A tyrosine on one of the target's helices lay at the heart of this site, where loops from both antibody chains met around its ring. The target was a DNA-binding protein from Oscillospiraceae, or possibly one domain of it, and the binder was an antibody Fv.

Target sequence: MMTLDDLEKIEKEYLIPTQIAPILGCAAYNINVQVKEDKKNGTNSFPFPTILIGTRIRIPKRAFIEVMRHGTAN

Starting design: VH: EVQLQQSGPELVKPGASVKISCKASGYTFTHPLINWVKQSPEKSLEWIGEMNTDTRLTTYNQNFKAKATLTVDQSSSTAYMQLKSLTSEDSAVYYCARLDLESDDGDDKIKDVWGTGTTVTVSS VL: DIQMTQSPASLSASVGATVTITCRTSENVGLSLAWYQQRQGKSPQLLVYAASNLADGVPSRFSGSGSGTQYSLKINSLQSEDVARYYCQHGYRYPLTFGGGTQLEIK

Modelled complex:
């Protein structure tokens, strides 16, 4: 099972849905749907910082880990 | 163009094992997720599991955890599924597939990619 | 596991007709639902993703709708090439599951 400590060891500064899905307890497909529909509709059903490059979802690594460890700062 | 080429048909005896290969070609390795699906007349389509080929993180359908083992040879861009202790209920067509909603580098289109399928026949 | 119930199991319609296939899920899968087409002897192929979005290259006579636990695939102006088996699949959580399929024939 991938852990937050395992994510920290990833050399890239971003994560992709397949890397975080096991930690979130959902399927990577569901993350893709939530992020893309949120952008389309202006909603926030996926509560982590995300960047879309075309159809590709990038989750800033340090921001994701921070939210998972401490929750939303505000 | 992304393609998934699977190994050819297998005719095997009960109790044996088979290893099905799934070779990826025609893409940069930015979509590491490979899924495996069983298609049988009785149960139609069943999801077996998925593997992240970069990290080797694997998620199995619990119904297949004792039956299937997913592996990858990253150097040859080839995913494998081994099926063990075969019975007649394992006779099916097995697919590897990319089922995610992301595209390869430089391609903004949403497409799935399915392997060519591997027919496994377990003789009685 | 999330159970997927497709109906009808089979249907027959004339070229030019409009047909609807339904998929009911045992729990809310939101928009995490896909439709696949499988022609005889071929691998499945994505038609609709995220409940209502057409995959690249899919003719506009196909459309998907629904949310929550009830979903539909609609085919307008049915063509002979649409003879195939159609499956719904949820992508909400693991394990991913498929509907039992619907066989479409031309009469």
């Amino acid at each position: 099972m991938m852990t937050l400590d395992d994510l920290e060891k990833i050399e890239k500064e971003y994560l992709i849905p397949t890397q975080i899905a096991p930690i979130l307890g959902c399927a990577a497909y569901n993350i893709n749907v939530q992020v893309k529909e949120d952008k389309k509709n202006g909603t926030n059903s996926f509560p982590f910082p995300t960047i879309l490059i075309g159809t590709r979802i990038r989750i800033p690594k340090r921001a994701f880990i921070e939210v998972m460890r401490h929750g939303t700062a505000n | 163009e992304v393609q998934l080429q699977q190994s050819g048909p297998e005719l095997v005896k009960p109790g044996a094992s088979v290893k099905i290969s799934c070779k990826a070609s025609g893409y940069t390795f930015t979509h590491p997720l490979i899924n495996w699906v069983k298609q049988s007349p009785e149960k139609s389509l069943e999801w077996i599991g998925e593997m992240n080929t970069d990290t080797r993180l694997t998620t199995y359908n619990q119904n297949f955890k004792a039956k299937a083992t997913l592996t990858v040879d990253q150097s040859s861009s080839t995913a494998y599924m081994q099926l063990k202790s075969l019975t007649s209920e394992d006779s099916a067509v097995y697919y590897c597939a990319r089922l995610d909603l992301e595209s390869d580098d430089g391609d903004d289109k949403i497409k799935d990619v399915w392997g060519t399928g591997t027919t496994v026949t377990v003789s009685s | 596991d999330i159970q997927m119930t497709q109906s009808p199991a089979s249907l027959s319609a004339s070229v030019g007709a409009t047909v609807t296939i339904t998929c009911r899920t045992s729990e809310n899968v939101g928009l995490s639902l896909a439709w696949y087409q499988q022609r005889q002897g071929k691998s499945p192929q994505l038609l609709v993703y995220a409940a209502s979005n057409l995959a690249d290259g899919v003719p506009s006579r196909f459309s998907g709708s629904g949310s929550g636990t009830q979903y539909s695939l609609k085919i307008n102006s049915l063509q002979s090439e649409d003879v195939a088996r159609y499956y719904c699949q949820h992508g909400y959580r693991y394990p991913l599951t498929f509907g039992g399929g619907t066989q479409l024939e031309i009469k």

Binder residues are marked HC (heavy chain) or LC (light chain) and numbered sequentially along each chain. Every structure here was predicted, and every outcome was computed from the modelled interface rather than measured.

In the starting model, that tyrosine, target Tyr29, lay against HC Leu101 and LC Ser32. The third light-chain loop, CDR-L3, formed hydrogen bonds with the target backbone at Ala27, Ala28 and Asn30, while the acidic CDR-H3 loop reached target Thr55 and Arg56.

The first design put glutamine in place of HC Ser103, leucine in place of HC Asp105 and phenylalanine in place of LC Leu33. In CDR-H3, the serine had hydrogen-bonded to target Thr55 and the aspartate had formed a salt bridge with Arg56; the CDR-L1 leucine had grazed Tyr29. The design ranked lower than the start, and its complex could not be modelled reliably. Losing the charge pair may have contributed, but the mutations were not tested separately.

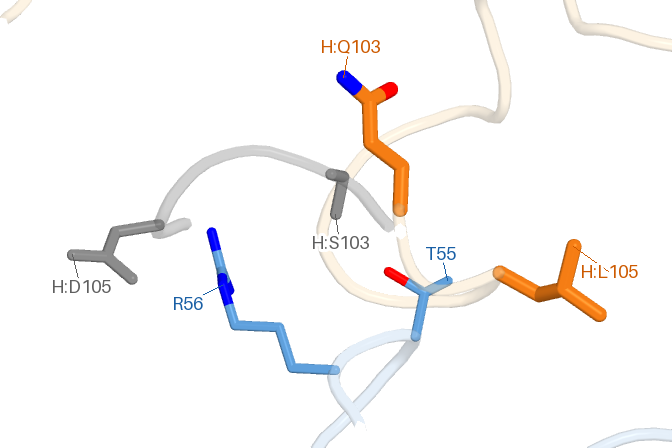
HC Leu105 and Gln103 laid onto the earlier pose by target Thr55 and Arg56, with old side chains gray, new ones orange and target residues blue. These views use one predicted model apiece and draw its polar contacts as dashes; the description keeps to bonds found in a majority of the models.

Next came phenylalanine in place of HC Leu33, a CDR-H1 residue that rested against target Thr18. This was predicted to diminish binding sharply. No dependable pose emerged, though the rigid ring plausibly needed more room than the leucine had occupied.

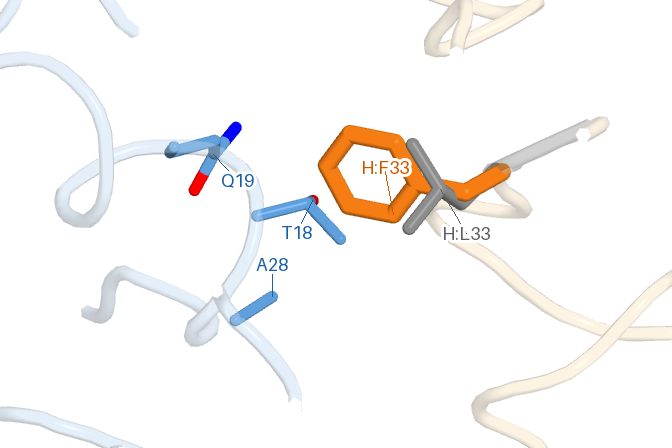
Phenylalanine in place of HC Leu33, overlaid on the earlier pose with target Thr18, Gln19 and Ala28.

Another design had tyrosine in place of LC Ser32, which lay in CDR-L1 against target Tyr29 and hydrogen-bonded to Asn30. It ranked far lower, and its placement on the target was uncertain. Tyrosine keeps a hydroxyl but carries it much farther from the backbone, probably too far to preserve that bond.

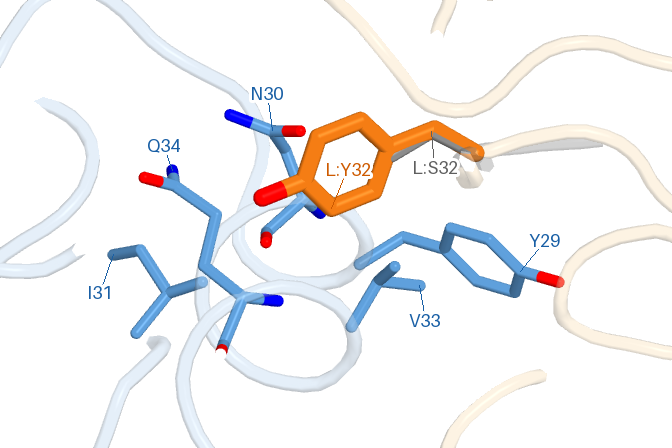
Tyrosine in place of LC Ser32, superimposed on the earlier pose near target Tyr29, Asn30 and Val33.

Glycine in place of HC Asn52, in CDR-H2, was combined with phenylalanine in place of HC Leu99 and valine in place of HC Leu101, both in CDR-H3. The asparagine had brushed target Thr18, and HC Leu99 had brushed Tyr29. HC Leu101 had packed against target Tyr29 and Asn32, with a backbone hydrogen bond to Lys36. By the model, this design was less likely to bind. It had no clear pose; disturbed packing around target Tyr29 was one possible cause, but no single mutation could be blamed.

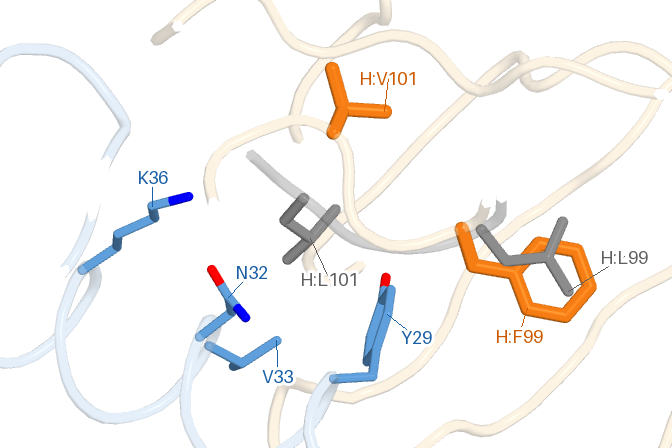
The HC Val101 and Phe99 mutations on the earlier pose, with target Tyr29, Asn32, Val33 and Lys36.

Glutamate in place of HC Asp105 lengthened the side chain that paired with target Arg56. Predicted binding was essentially unchanged, and the aspartate stayed. The glutamate made only glancing contact with the arginine, which suggested that this particular salt bridge was dispensable.

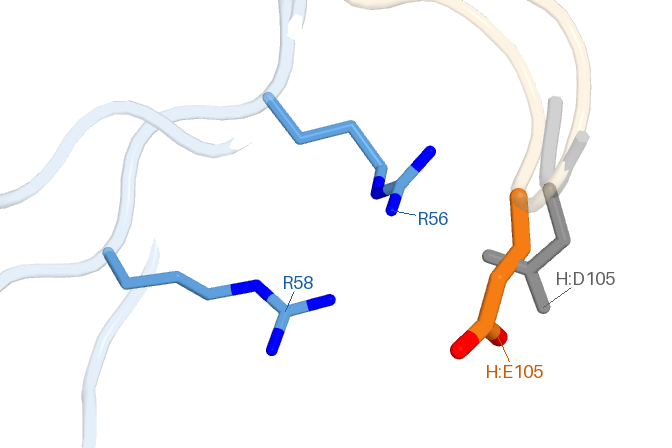
Glutamate in place of HC Asp105, with target Arg56 and Arg58.

Asparagine in place of LC Ser32 again altered the neighbour of target Tyr29 and Asn30. The design ranked far below the start, and the model settled on no convincing complex. Since both tyrosine and asparagine can form hydrogen bonds, serine's small size was probably what suited this spot.

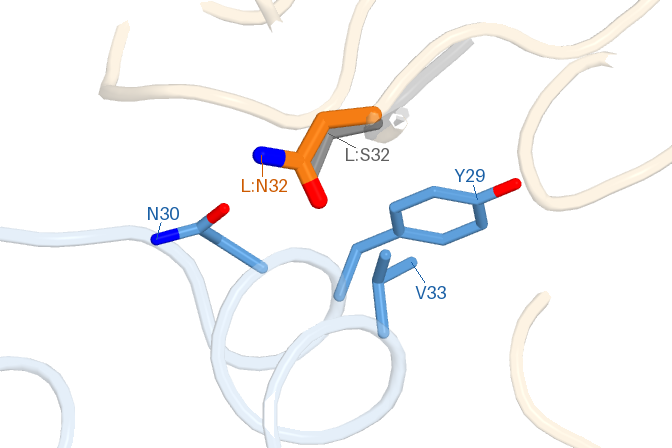
Asparagine in place of LC Ser32, laid onto the earlier pose beside target Tyr29, Asn30 and Val33.

In CDR-H1, aspartate was put in place of HC His31, which had only skimmed target Arg56. The mutation was predicted to boost binding, and this design became the running best. The aspartate formed a salt bridge with Arg56, as HC Asp104 now did too, while HC Leu57 gained packing against target Thr18 and HC Glu102 against Thr55. A carboxylate likely complemented the arginine better than a mostly neutral histidine had.

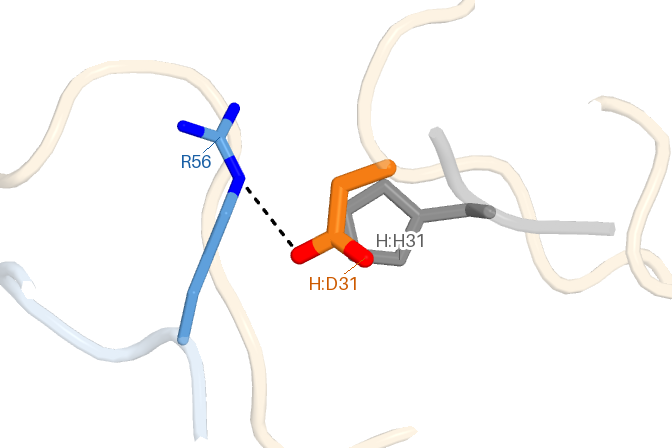
Aspartate in place of HC His31, with target Arg56.

On that background came serine in place of HC Asn52, which lightly touched target Ile16 and Thr18. The design ranked higher and took over as the running best. The serine kept just a faint contact with Thr18, so the contacts did not explain the gain.

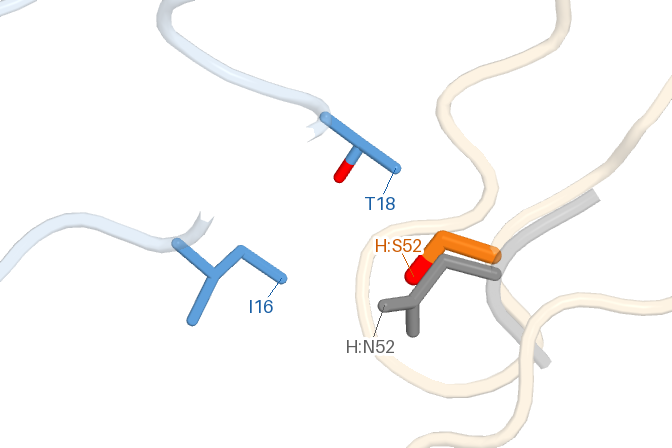
Serine in place of HC Asn52, with target Ile16 and Thr18.

The next design had histidine in place of HC Ser52, asparagine in place of HC Ser103 and leucine in place of LC Gly91. HC Ser52 had grazed target Thr18, the backbone of HC Ser103 had bonded to Thr55, and the CDR-L3 glycine had shared a backbone hydrogen bond with Asn30. By the model, the combination was more likely to bind, and all three mutations were carried forward with HC Asp31. Both backbone bonds survived, while the histidine packed against target Ile16 and the leucine against Tyr29. The backbones of HC Thr30 and LC Ala50 gained bonds to target Arg56 and Tyr29 respectively, although some contacts with Val33 and Glu37 were lost. Covering more nonpolar surface may have helped, but the credit could not be divided among the mutations.

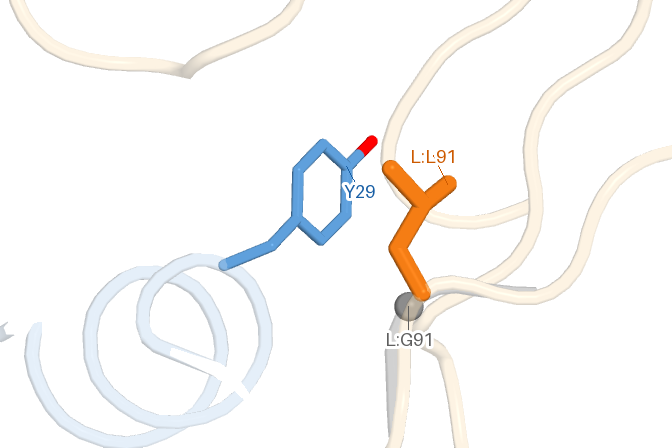
Leucine in place of LC Gly91, with target Tyr29.

Histidine in place of LC Tyr49 changed a framework residue at the fringe of target Tyr29. Predicted binding was greatly diminished. The histidine touched Tyr29 just as lightly, but HC Glu102 lost its hydrogen bond to target Asn32 and its packing against Thr55, and LC Ser32 no longer packed against Asn30. The effect seemed indirect, perhaps because the more polar ring supported the nearby loops less well.

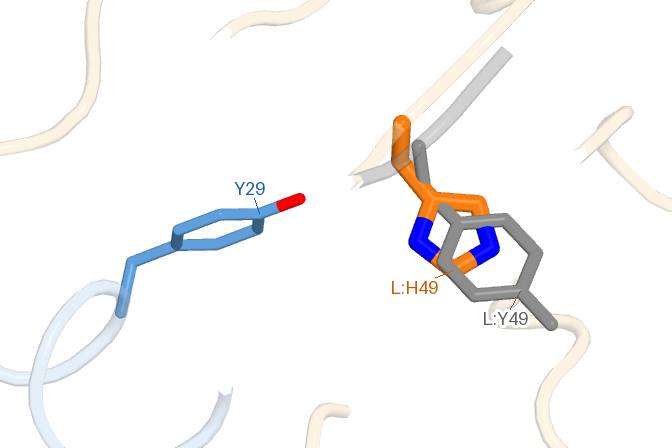
Histidine in place of LC Tyr49, with target Tyr29.

Phenylalanine was then tried in place of HC Leu101, which still lay against target Tyr29 and Asn32 and bonded through its backbone to Lys36. This design ranked far below the running best. It yielded no trustworthy pose, but a space suited to a branched aliphatic side chain may not have accepted a larger, flat ring.

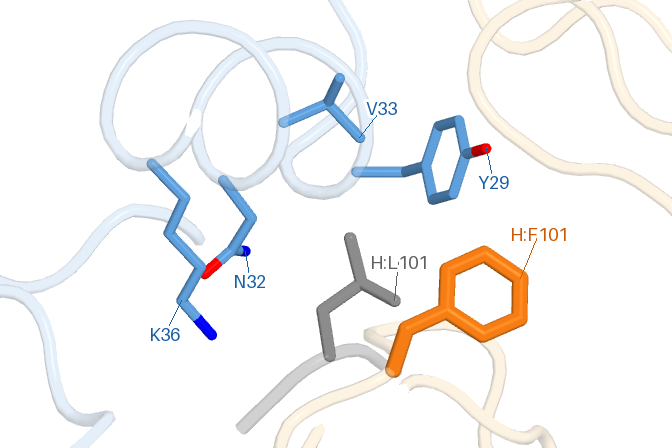
Phenylalanine in place of HC Leu101, overlaid on the earlier pose with target Tyr29, Asn32, Val33 and Lys36.

Proline in place of HC Asp104 changed a CDR-H3 residue that both packed against target Arg56 and formed a salt bridge with it. The model judged binding much less likely. The proline scarcely reached the arginine, and the hydrogen bonds from HC Thr30 to Arg56 and from HC Glu102 to Asn32 disappeared. New contacts, including a salt bridge from HC Glu102 to target Arg58, did not compensate. Both the missing charge and proline's constrained backbone could have been responsible.

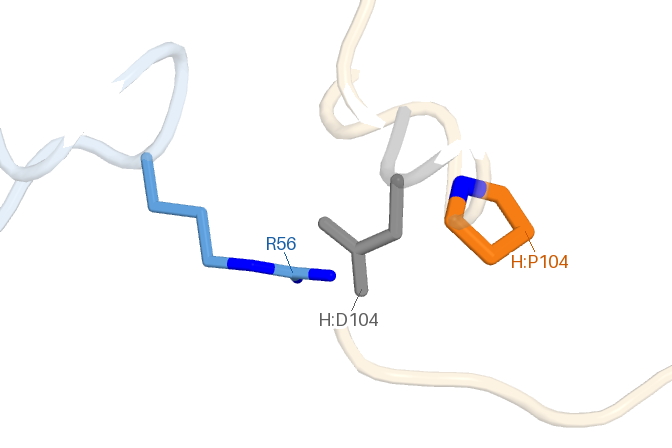
Proline in place of HC Asp104, with target Arg56.

A further design combined tyrosine in place of HC Pro32, phenylalanine in place of LC Tyr49 and phenylalanine in place of LC Leu91. The CDR-H1 proline had grazed target Arg56 and LC Tyr49 had grazed Tyr29, while LC Leu91 had packed against Tyr29 and held the backbone bond to Asn30. It ranked far lower, with no reliable arrangement on the target. Added bulk may have crowded the interface, though the individual effects remained unknown.

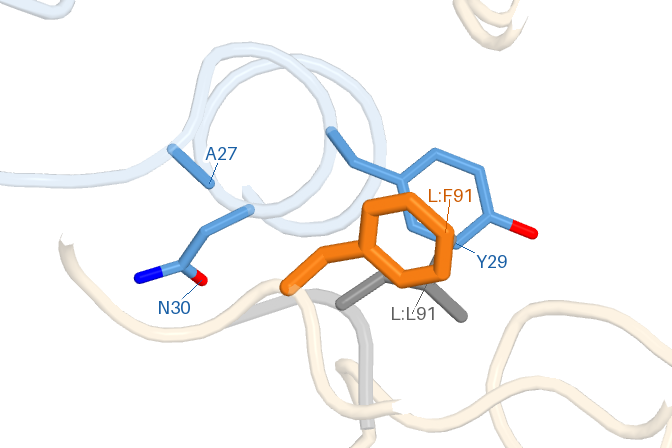
Phenylalanine in place of LC Leu91, superimposed on the earlier pose with target Ala27, Tyr29 and Asn30.

Arginine in place of HC Asp108 reversed a charge in CDR-H3 at a position with no consistent target contact. It was predicted to diminish binding severely. The arginine found no lasting partner on the target either, yet HC Thr30 lost its bond to Arg56, HC Glu102 its bond to Asn32 and HC Leu57 its packing against Thr18. The aspartate may have helped maintain the loop's shape or its favorable negative charge.

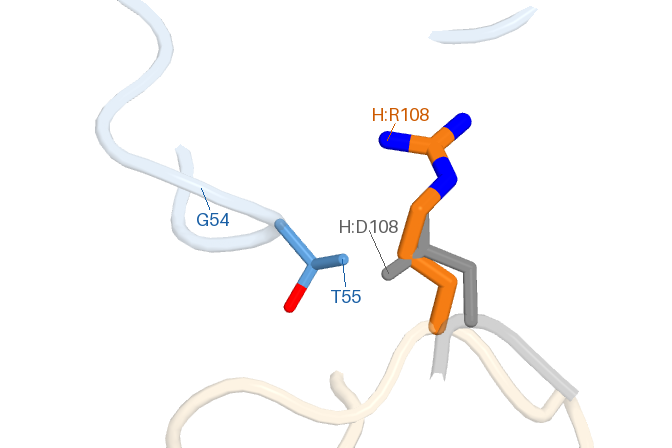
Arginine in place of HC Asp108, with target Gly54 and Thr55.

Leucine in place of LC Tyr49 revisited the framework position that brushed target Tyr29. The design ranked about level with the running best and was not adopted. The leucine made no persistent target contact. Target Tyr29 lost its contacts with LC Ser32 and Ala50 but gained others with HC Leu33, Asn35 and Leu99, an exchange that may have balanced out. Set beside the histidine result, this hinted that hydrophobic character mattered more here than a ring.

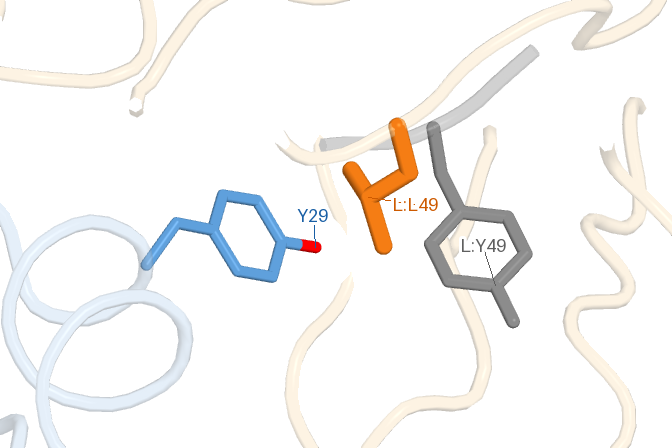
Leucine in place of LC Tyr49, with target Tyr29.

Arginine in place of HC Thr30 altered the CDR-H1 residue whose backbone bonded to target Arg56. Predicted binding held about steady, and the threonine was kept. The new side chain's residue only skirted Arg56, so that backbone bond was apparently not essential.

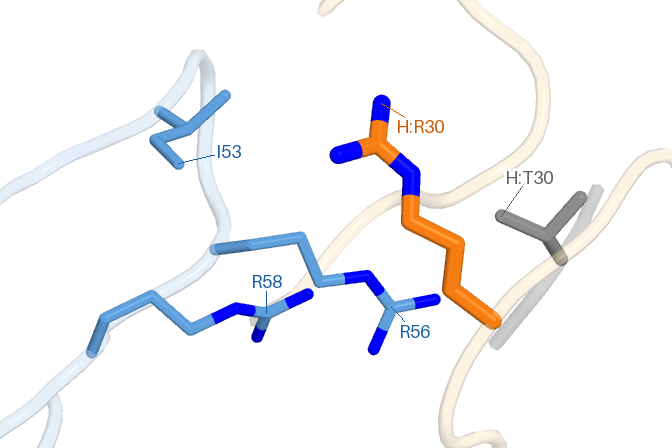
Arginine in place of HC Thr30, with the old binder laid onto the new pose near target Ile53, Arg56 and Arg58.

The best design overall carried HC Asp31, His52 and Asn103 together with LC Leu91. It ranked far higher than the start, and its interface was predicted with confidence.

Final design: VH: EVQLQQSGPELVKPGASVKISCKASGYTFTDPLINWVKQSPEKSLEWIGEMHTDTRLTTYNQNFKAKATLTVDQSSSTAYMQLKSLTSEDSAVYYCARLDLENDDGDDKIKDVWGTGTTVTVSS VL: DIQMTQSPASLSASVGATVTITCRTSENVGLSLAWYQQRQGKSPQLLVYAASNLADGVPSRFSGSGSGTQYSLKINSLQSEDVARYYCQHLYRYPLTFGGGTQLEIK

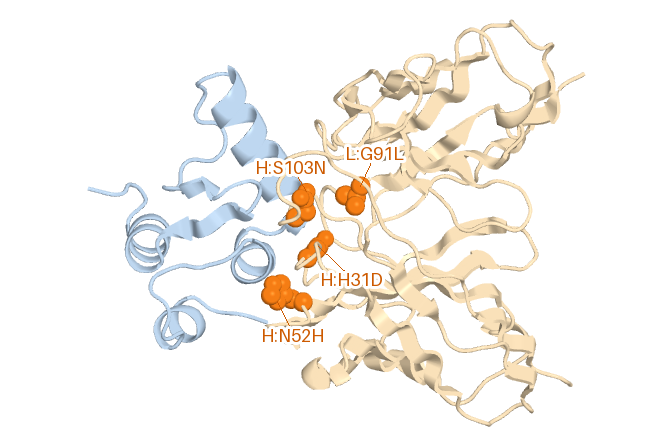
The whole final complex, with the target pale blue, the binder pale orange and the side chains that differ from the start as orange spheres.

Around target Tyr29 and Asn30, the predictions favored closely fitted side chains: leucine at HC 101, a small serine at LC 32 and, as part of a combined change, leucine at LC 91, with CDR-L3 hydrogen-bonded along the target backbone. Around target Arg56 they favored aspartates at HC 31 and 104, while HC Glu102 linked that region to target Asn32. At target Ile16 and Thr18, HC His52, Leu33 and Leu57 supplied the packing. Glutamate at HC 105, arginine at HC 30 and leucine at LC 49 were tolerated without benefit. The predictions argued against phenylalanine at HC 33 or 101, larger residues at LC 32, histidine at LC 49, proline at HC 104 and a reversed charge at HC 108, even though that position made no steady contact with the target.